# Recognition of the toxin RelE by an antibody Fv

The target is the addiction module toxin RelE from the Parcubacteria group: MSIKNFEIRFFDEALDFIYQLSEADKAKILAHIKTMETDFDTVYTKLLKSPIRELVVKKYRLLFFIKKNTIYFVRGFIKKSQKTPIQEIHKAEDIYKMMQ

The starting Fv, numbered sequentially along each chain, is: VH: QVQLQQPGADLVRPGVSVKLSCKASGYTFTDAFMNWVKQRPGQGLEWIGMINPEDDDTRLSQKFKDKATLTVDKSSSTAYMQLSSPTSEDSAVYYCARRSFASSIRAYWGQGTLVTVSA VL: DIVLTQSPASLTVSLGQRATISCRASKSLSIYGYNFLEWYQQKPGQPPKLLIYRASNLESGIPARFSGSGSRTDFTLTINPVEADDVATYYCQQLYEDPRTFGGGTKLEIK

Co-folded model of the target and the binder:
């Protein structure tokens, strides 16, 4: 039995981003997310600004935070530069605050 | 307000390629995918494909891969669909449609262009 | 391709009654409990109008007498009560995978 299992939830903009991608890219993103449910520590993610984290898959970035036992994906975008756009981090922070 | 402006009609000779336009306004053109949908007279809706104006990523239904070409012109905020080698089977209304990520209204449709391929 | 089968093909109801339209998908449209199915209304000479997104969410500006339910492969559009303005053809569309197919449509008429 797995010691660490997360539930997965999506906010509208993150979900809309994912399902508009090509079948191959969507499948790759969803495979990483599936692994995060049971083996979170094996998936490459970055802490951007506590508590906001970033899942990195090819040119795609998905911002999330963890609250209790649930991973909440809140933003999705194509990374065009080395830095995550500050506007995306702020939008994710606003959603996090709203859930407090 | 979001608007997708399409010409009302286009009369097309068989075999002569036609390029349908969809001029977008009221939003940032590169922030949304543009979809194209076919509807033959008296019949249902058929998804042709979509294009992401941000990076020109284009996806087509396999049925249309040799029939339709989707492009965009960012400077004029206009999406295009070219029909190659039209036949009578291509006579239909063609809609452009987009979905919003950041507004309360999630779908906007053009009024459609009636394409008639004359014999 | 995902096939969407709508039933009935046509439906006649009295004003004030409930109309129920079914859409069955050949493959589950669900990811983590989110269902990638939409409902559209189309009147003659007009483009389709989005009513319901992700199976059960009411689009802005659409009357609350429209509702959607169901999951995975079985979805329902309910109009209650039916009004004269609801005479139209209704389509489901899946956005789960390409091609983003539509159902065959259901014509609603008032007797």

All structures are computed, and the effect of each mutation is inferred from a prediction rather than measured.

## The light chain near target Phe10 and Asp12

The first variant is light-chain Tyr34→Val. This CDR-L1 tyrosine packs against target Phe10 and Leu15 and hydrogen-bonds to the Phe10 backbone. The variant seems likely to bind far more weakly than the starting design, which serves as the template. No reliable complex emerges, probably because valine has neither the ring's reach nor its hydroxyl.

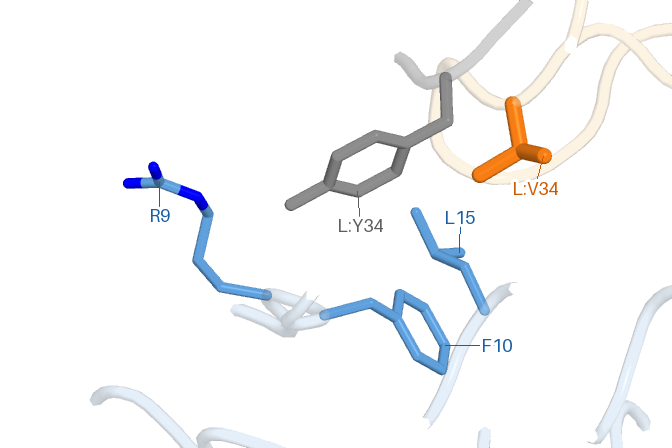
Light-chain Tyr34→Val, with the old side chain in gray, the new one in orange, and target Arg9, Phe10 and Leu15 in blue. Throughout, dashed lines are the polar contacts of just the one model drawn; the text follows the consensus of the predictions, so the two can differ.

Light-chain Tyr53→Gln changes a framework residue that only grazes target Asp12. On this prediction, binding would be much weaker. The model finds no convincing pose, which so marginal a contact does not explain.

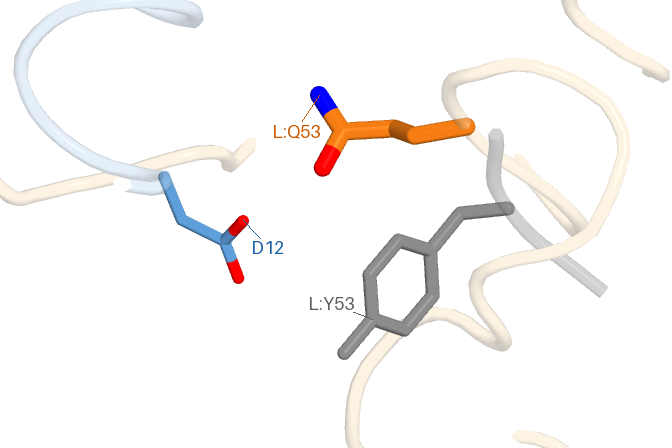
Light-chain Tyr53→Gln beside target Asp12.

Heavy-chain Arg106→Ile/light-chain Arg54→Phe replaces arginines that each form salt bridges with target Asp12 and Asp16; Arg54 also packs against target Leu15. The predicted outcome is a large loss of affinity, with no dependable pose. Hydrophobic groups presumably leave the acidic patch without countercharge, though the mutations cannot be judged separately.

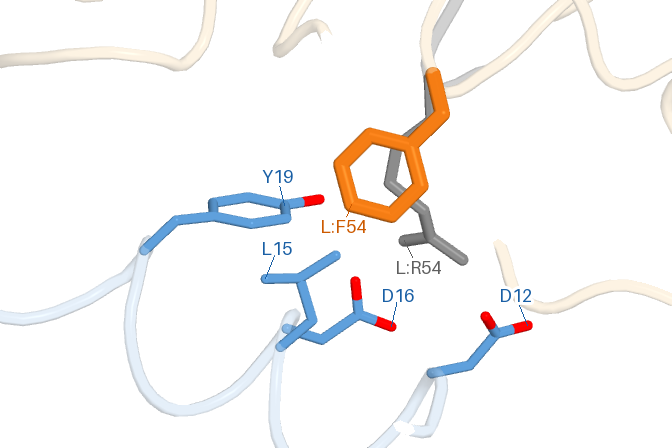
Light-chain Arg54→Phe, laid onto the template's pose, with target Asp12, Leu15, Asp16 and Tyr19.

## The CDR3 loops and their neighbors

Heavy-chain Arg99→Val alters a CDR-H3 residue that brushes target Gln20. Modelled binding improves, and the variant becomes the template. Valine touches Gln20 just as lightly, while heavy-chain Arg59 loses its packing against target Leu21. The contacts do not explain the gain; a compact, uncharged residue may simply suit the loop better.

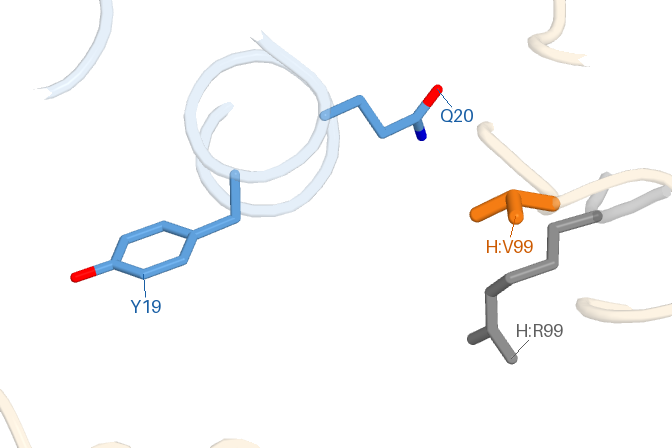
Heavy-chain Arg99→Val near target Tyr19 and Gln20.

Light-chain Tyr96→Pro falls in CDR-L3, where the tyrosine's backbone hydrogen-bonds to target Lys26. The variant is expected to bind far more weakly than the template. No credible complex forms, perhaps because proline distorts the backbone that makes this bond.

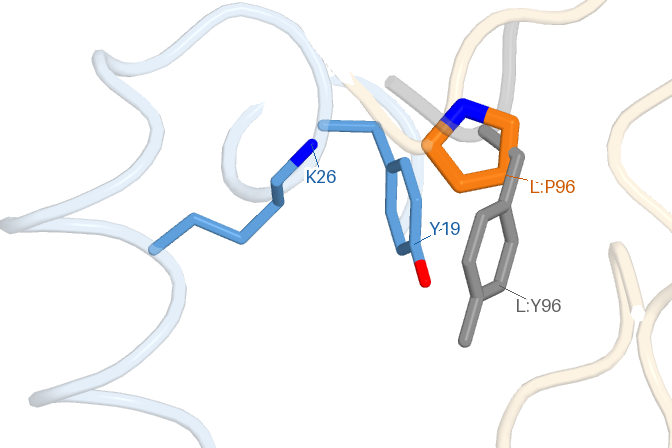
Light-chain Tyr96→Pro with target Tyr19 and Lys26.

Light-chain Tyr96→Phe changes the same partner of target Lys26. On this prediction, binding would be stronger, and the mutation joins the template. The backbone bond persists, and the ring now packs against target Tyr19. Losing the hydroxyl plausibly lets it settle closer.

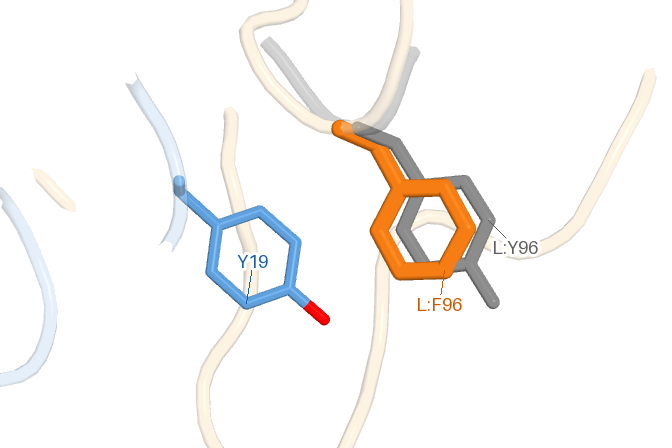
Light-chain Tyr96→Phe beside target Tyr19.

Heavy-chain Phe101→Ser/light-chain Tyr32→Gly removes two rings. Phe101 lies against target Glu13, Asp16, Phe17 and Gln20, while Tyr32 packs against target Ile8, Phe10 and Glu37 and hydrogen-bonds to Glu37. Predicted affinity drops steeply, and the pose becomes uncertain. Lost packing is the likely cause, although the share of each site is unknown.

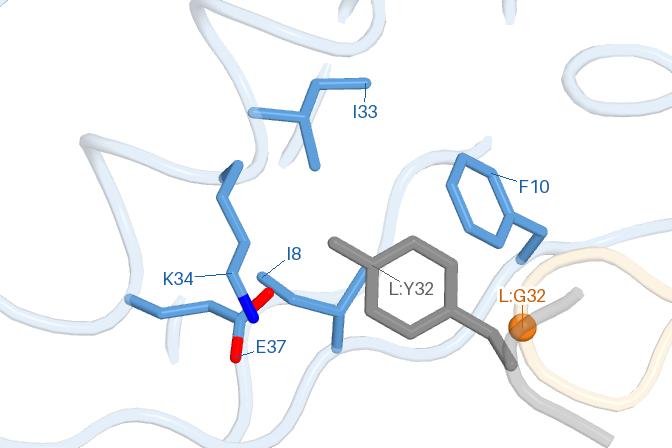
Light-chain Tyr32→Gly, laid onto the template's pose, with target Ile8, Phe10, Ile33, Lys34 and Glu37.

## The heavy chain around target Lys80 and Gln20

Heavy-chain Thr30→Asp changes a CDR-H1 residue at the fringe of target Lys80. Modelled binding holds steady, and the template is kept. The aspartate makes no lasting contact, so it apparently gains nothing from the nearby positive charge.

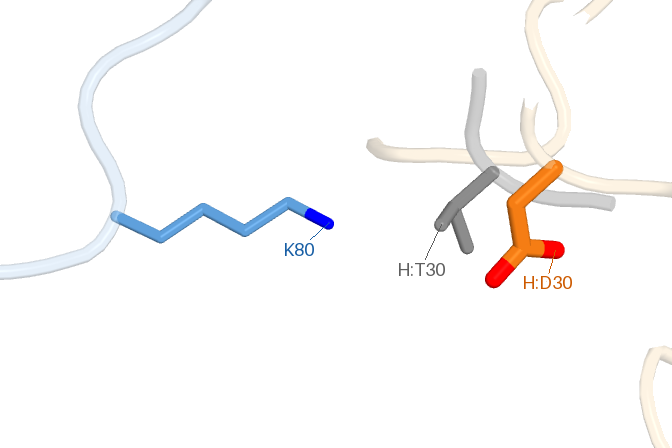
Heavy-chain Thr30→Asp near target Lys80.

Heavy-chain Met50→Phe replaces a CDR-H2 residue in faint contact with target Gln20. The variant is predicted to bind much more weakly than the template. The ring reaches target Ser22, and heavy-chain Val99 and light-chain Leu95 gain packing against target Gln20 and Tyr19, respectively. However, light-chain Ile31 and Phe96 lose Tyr19, and heavy-chain Phe101 loses target Glu13. The rigid ring seems to shift the whole fit.

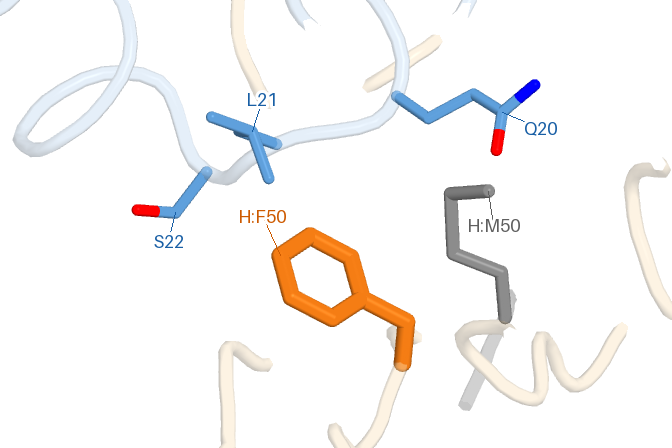
Heavy-chain Met50→Phe with target Gln20, Leu21 and Ser22.

Heavy-chain Phe33→Tyr adds a hydroxyl to a ring resting on target Gln20 and Leu21. On this prediction, binding would be about the same, and the mutation is not retained. Tyrosine keeps the Gln20 packing and hydrogen-bonds to that residue's backbone but loses Leu21, perhaps an even exchange.

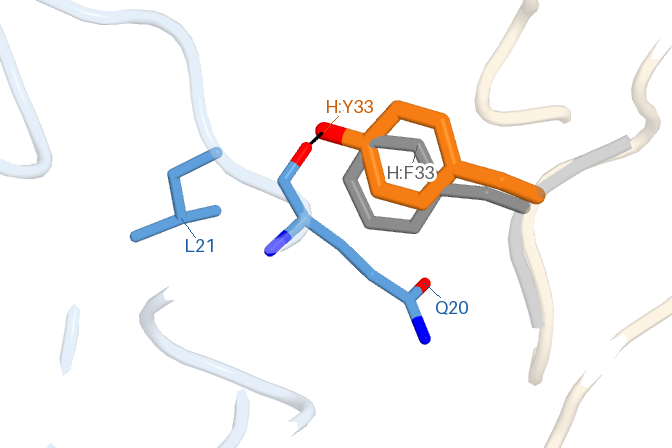
Heavy-chain Phe33→Tyr against target Gln20 and Leu21.

Heavy-chain Phe101→Tyr/light-chain Phe36→Tyr adds hydroxyls to the ring on target Glu13, Asp16, Phe17 and Gln20 and to the ring on target Leu15 and Tyr19. The predicted result is a large loss of affinity. Both rings keep their partners and Tyr36 gains a hydrogen bond to Asp16, while light-chain Arg54 loses Leu15. These modest changes hardly explain the loss, though burying a hydroxyl at either site may cost more than the new bond repays.

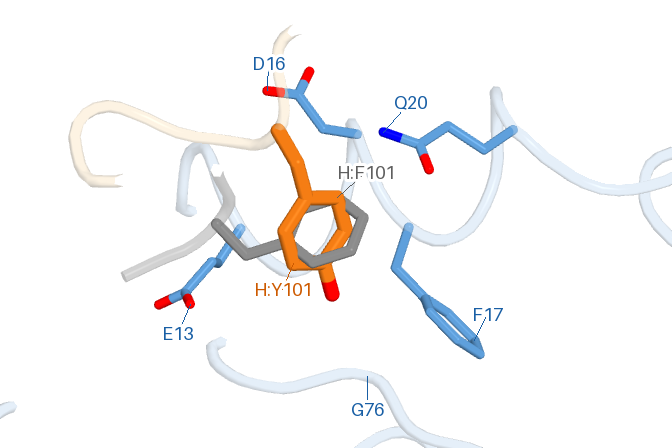
Heavy-chain Phe101→Tyr with target Glu13, Asp16, Phe17, Gln20 and Gly76.

## Along the target's helices

Light-chain Ile31→Val shortens a side chain that packs against target Tyr19 and Leu30. Computed binding is essentially unchanged, and the template keeps isoleucine. Valine holds Tyr19 but not Leu30, and heavy-chain Phe101 loses target Glu13, suggesting that both lost contacts are dispensable.

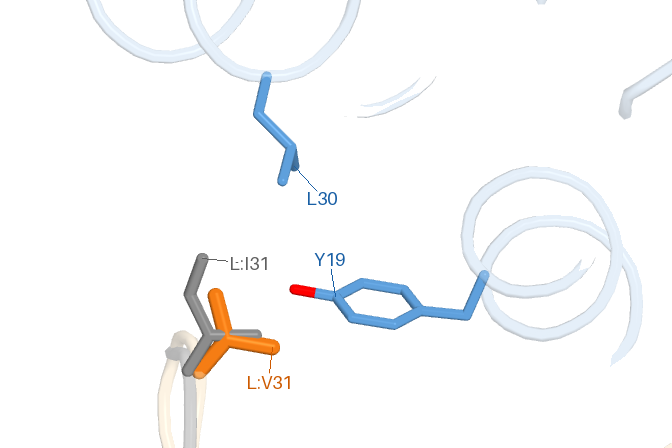
Light-chain Ile31→Val with target Tyr19 and Leu30.

Heavy-chain Phe33→Tyr/light-chain Asp98→Arg revisits the ring on target Gln20 and Leu21 and reverses a charge. Asp98 hydrogen-bonds through its backbone to target Glu23, despite their like charges. The variant is expected to bind far more weakly than the template, and no trustworthy pose appears. Since Phe33→Tyr alone is neutral, the arginine is the likely cause. Its charge should suit Glu23, but its bulk may disturb the loop.

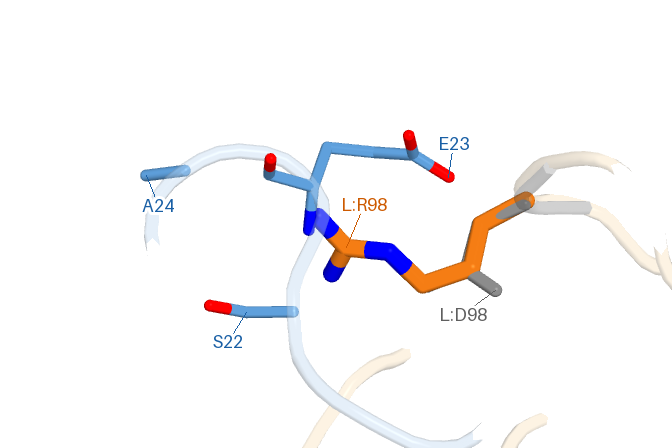
Light-chain Asp98→Arg, laid onto the template's pose, with target Ser22, Glu23 and Ala24.

Heavy-chain Phe101→Lys/light-chain Phe36→Leu replaces the ring on target Glu13, Asp16, Phe17 and Gln20 and the ring on target Leu15 and Tyr19. On this prediction, binding would be stronger, and both mutations enter the template. Leucine keeps Leu15 and Tyr19, whereas lysine only skims Glu13. Light-chain Ile31 loses target Leu30, and light-chain Arg54 loses Leu15 and its salt bridge to Asp16. The contacts thus offer little explanation. Lysine may complement the acidic surface from a distance, or leucine may fit more easily, but neither is tested alone.

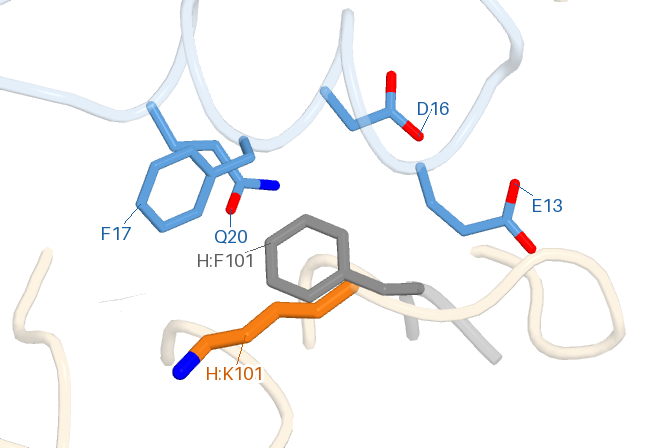
Heavy-chain Phe101→Lys with target Glu13, Asp16, Phe17 and Gln20.

## Light-chain rings facing target Phe10 and Tyr19

Light-chain Tyr32→Leu/Leu36→Val shrinks two residues. Tyr32 packs against target Ile8, Phe10, Ile33 and Glu37 and hydrogen-bonds to Glu37; Leu36 covers target Leu15 and Tyr19. Predicted affinity falls sharply. Leu32 reaches only target Phe10 and Leu30, Val36 keeps only Tyr19, and light-chain Phe96 loses Tyr19. Light-chain Ile31, Tyr53 and Arg54 gain contacts with target Leu30, Asp12 and Leu15, respectively, but these apparently cannot make up for the poorer coverage.

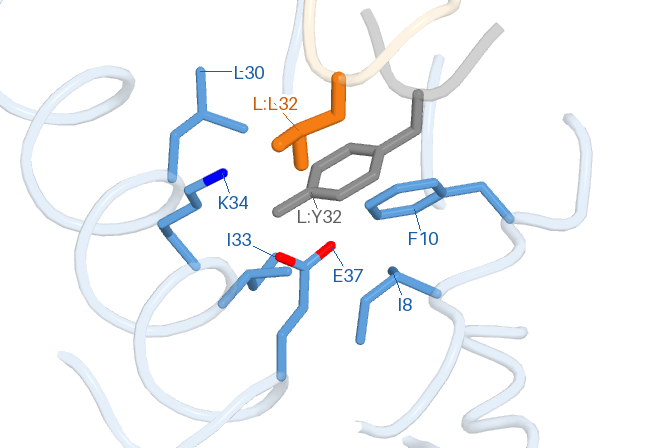
Light-chain Tyr32→Leu with target Ile8, Phe10, Leu30, Ile33, Lys34 and Glu37.

Light-chain Tyr32→Phe removes only the hydroxyl from the residue that bonds to target Glu37. Modelled binding deteriorates relative to the template. The ring keeps its packing and adds target Lys34, but the hydrogen bond disappears and light-chain Phe96 loses target Tyr19. This suggests that the hydroxyl contributes in its own right.

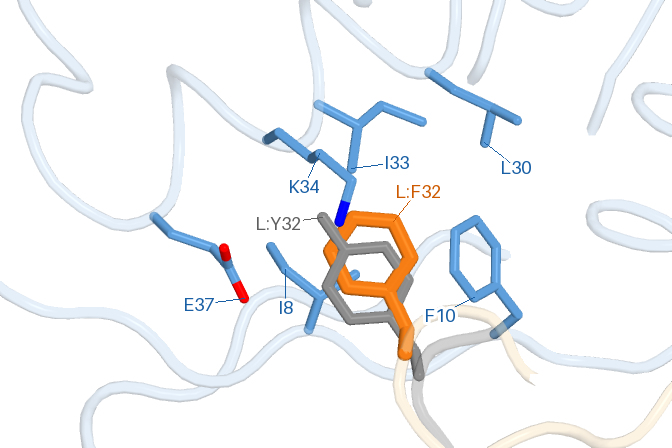
Light-chain Tyr32→Phe with target Ile8, Phe10, Leu30, Ile33, Lys34 and Glu37.

Light-chain Tyr32→Leu/Arg54→Trp replaces that same tyrosine along with the arginine that forms a salt bridge to target Asp12. The variant is predicted to bind far more weakly than the template. It has no well-defined pose, probably because neither replacement can pair with a carboxylate and leucine also lacks the ring's breadth.

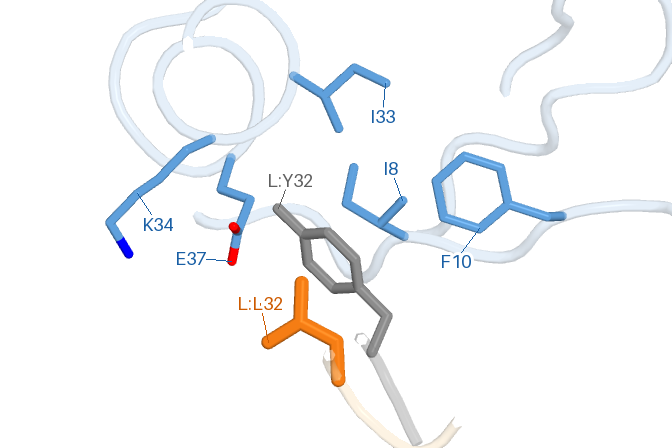
Light-chain Tyr32→Leu, laid onto the template's pose, with target Ile8, Phe10, Ile33, Lys34 and Glu37.

In heavy-chain Ser103→Gln/light-chain Phe96→Glu, the serine has no persistent target contact, while the phenylalanine packs against target Tyr19 and bonds through its backbone to target Lys26. On this prediction, binding would be weaker. Gln103 also stays clear of the target, and Glu96 retains both interactions. A carboxylate is plausibly a poorer partner for Tyr19 than a ring, though an indirect effect of Gln103 cannot be excluded.

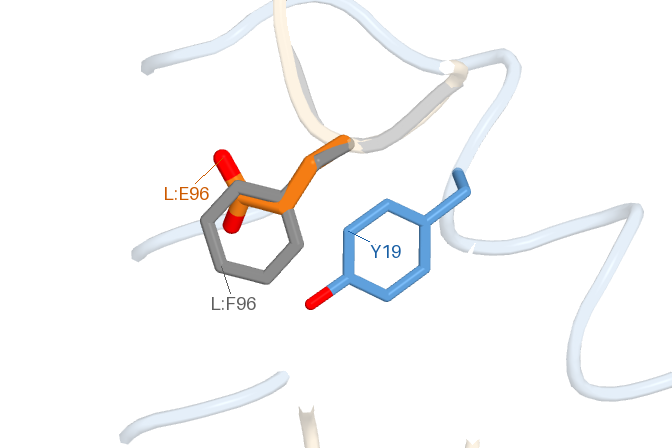
Light-chain Phe96→Glu beside target Tyr19.

## What RelE asks of a binder

The best design carries heavy-chain Arg99→Val/Phe101→Lys and light-chain Phe36→Leu/Tyr96→Phe. It has a confidently modelled interface and is predicted to bind far more strongly than the starting Fv.

Its sequence is: VH: QVQLQQPGADLVRPGVSVKLSCKASGYTFTDAFMNWVKQRPGQGLEWIGMINPEDDDTRLSQKFKDKATLTVDKSSSTAYMQLSSPTSEDSAVYYCARVSKASSIRAYWGQGTLVTVSA VL: DIVLTQSPASLTVSLGQRATISCRASKSLSIYGYNLLEWYQQKPGQPPKLLIYRASNLESGIPARFSGSGSRTDFTLTINPVEADDVATYYCQQLFEDPRTFGGGTKLEIK

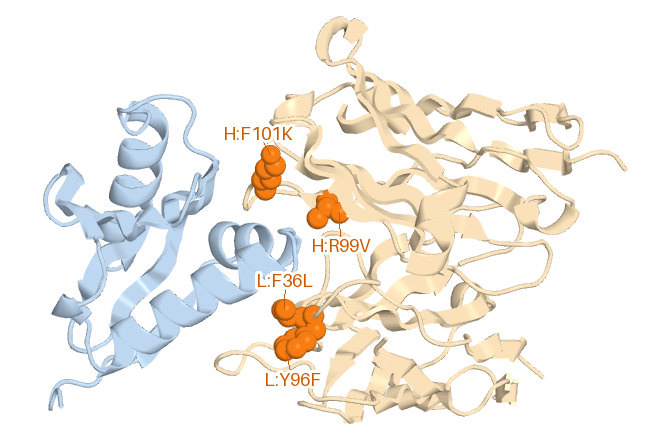
The final complex, with the target in pale blue, the binder in pale orange and the mutated side chains as orange spheres.

The predictions favor light-chain tyrosines at 32 and 34, whose rings pack around target Phe10 and which hydrogen-bond to target Glu37 and the Phe10 backbone, respectively. Around target Leu15 and Tyr19 they favor nonpolar light-chain residues: phenylalanine at 96, leucine at 36, and isoleucine or valine at 31. They also favor keeping light-chain Tyr53 and Asp98, for reasons the contacts leave unclear.

Near the target's acidic patch, the favored design retains light-chain Arg54 and heavy-chain Arg106 and has lysine at heavy-chain 101, though each is tested only in combination. Valine is preferred at heavy-chain 99. Beside target Gln20, heavy-chain 33 accepts phenylalanine or tyrosine, while methionine is preferred at heavy-chain 50. Heavy-chain Glu54, Asp55 and Arg59 supply untested polar contacts with target Lys80, Lys59 and the Gln20–Leu21 backbone, respectively.

The predictions argue against shrinking the CDR-L1 tyrosines, swapping the arginines that face target Asp12 for hydrophobic residues, placing proline at light-chain 96 or a ring at heavy-chain 50, and putting tyrosine at both heavy-chain 101 and light-chain 36.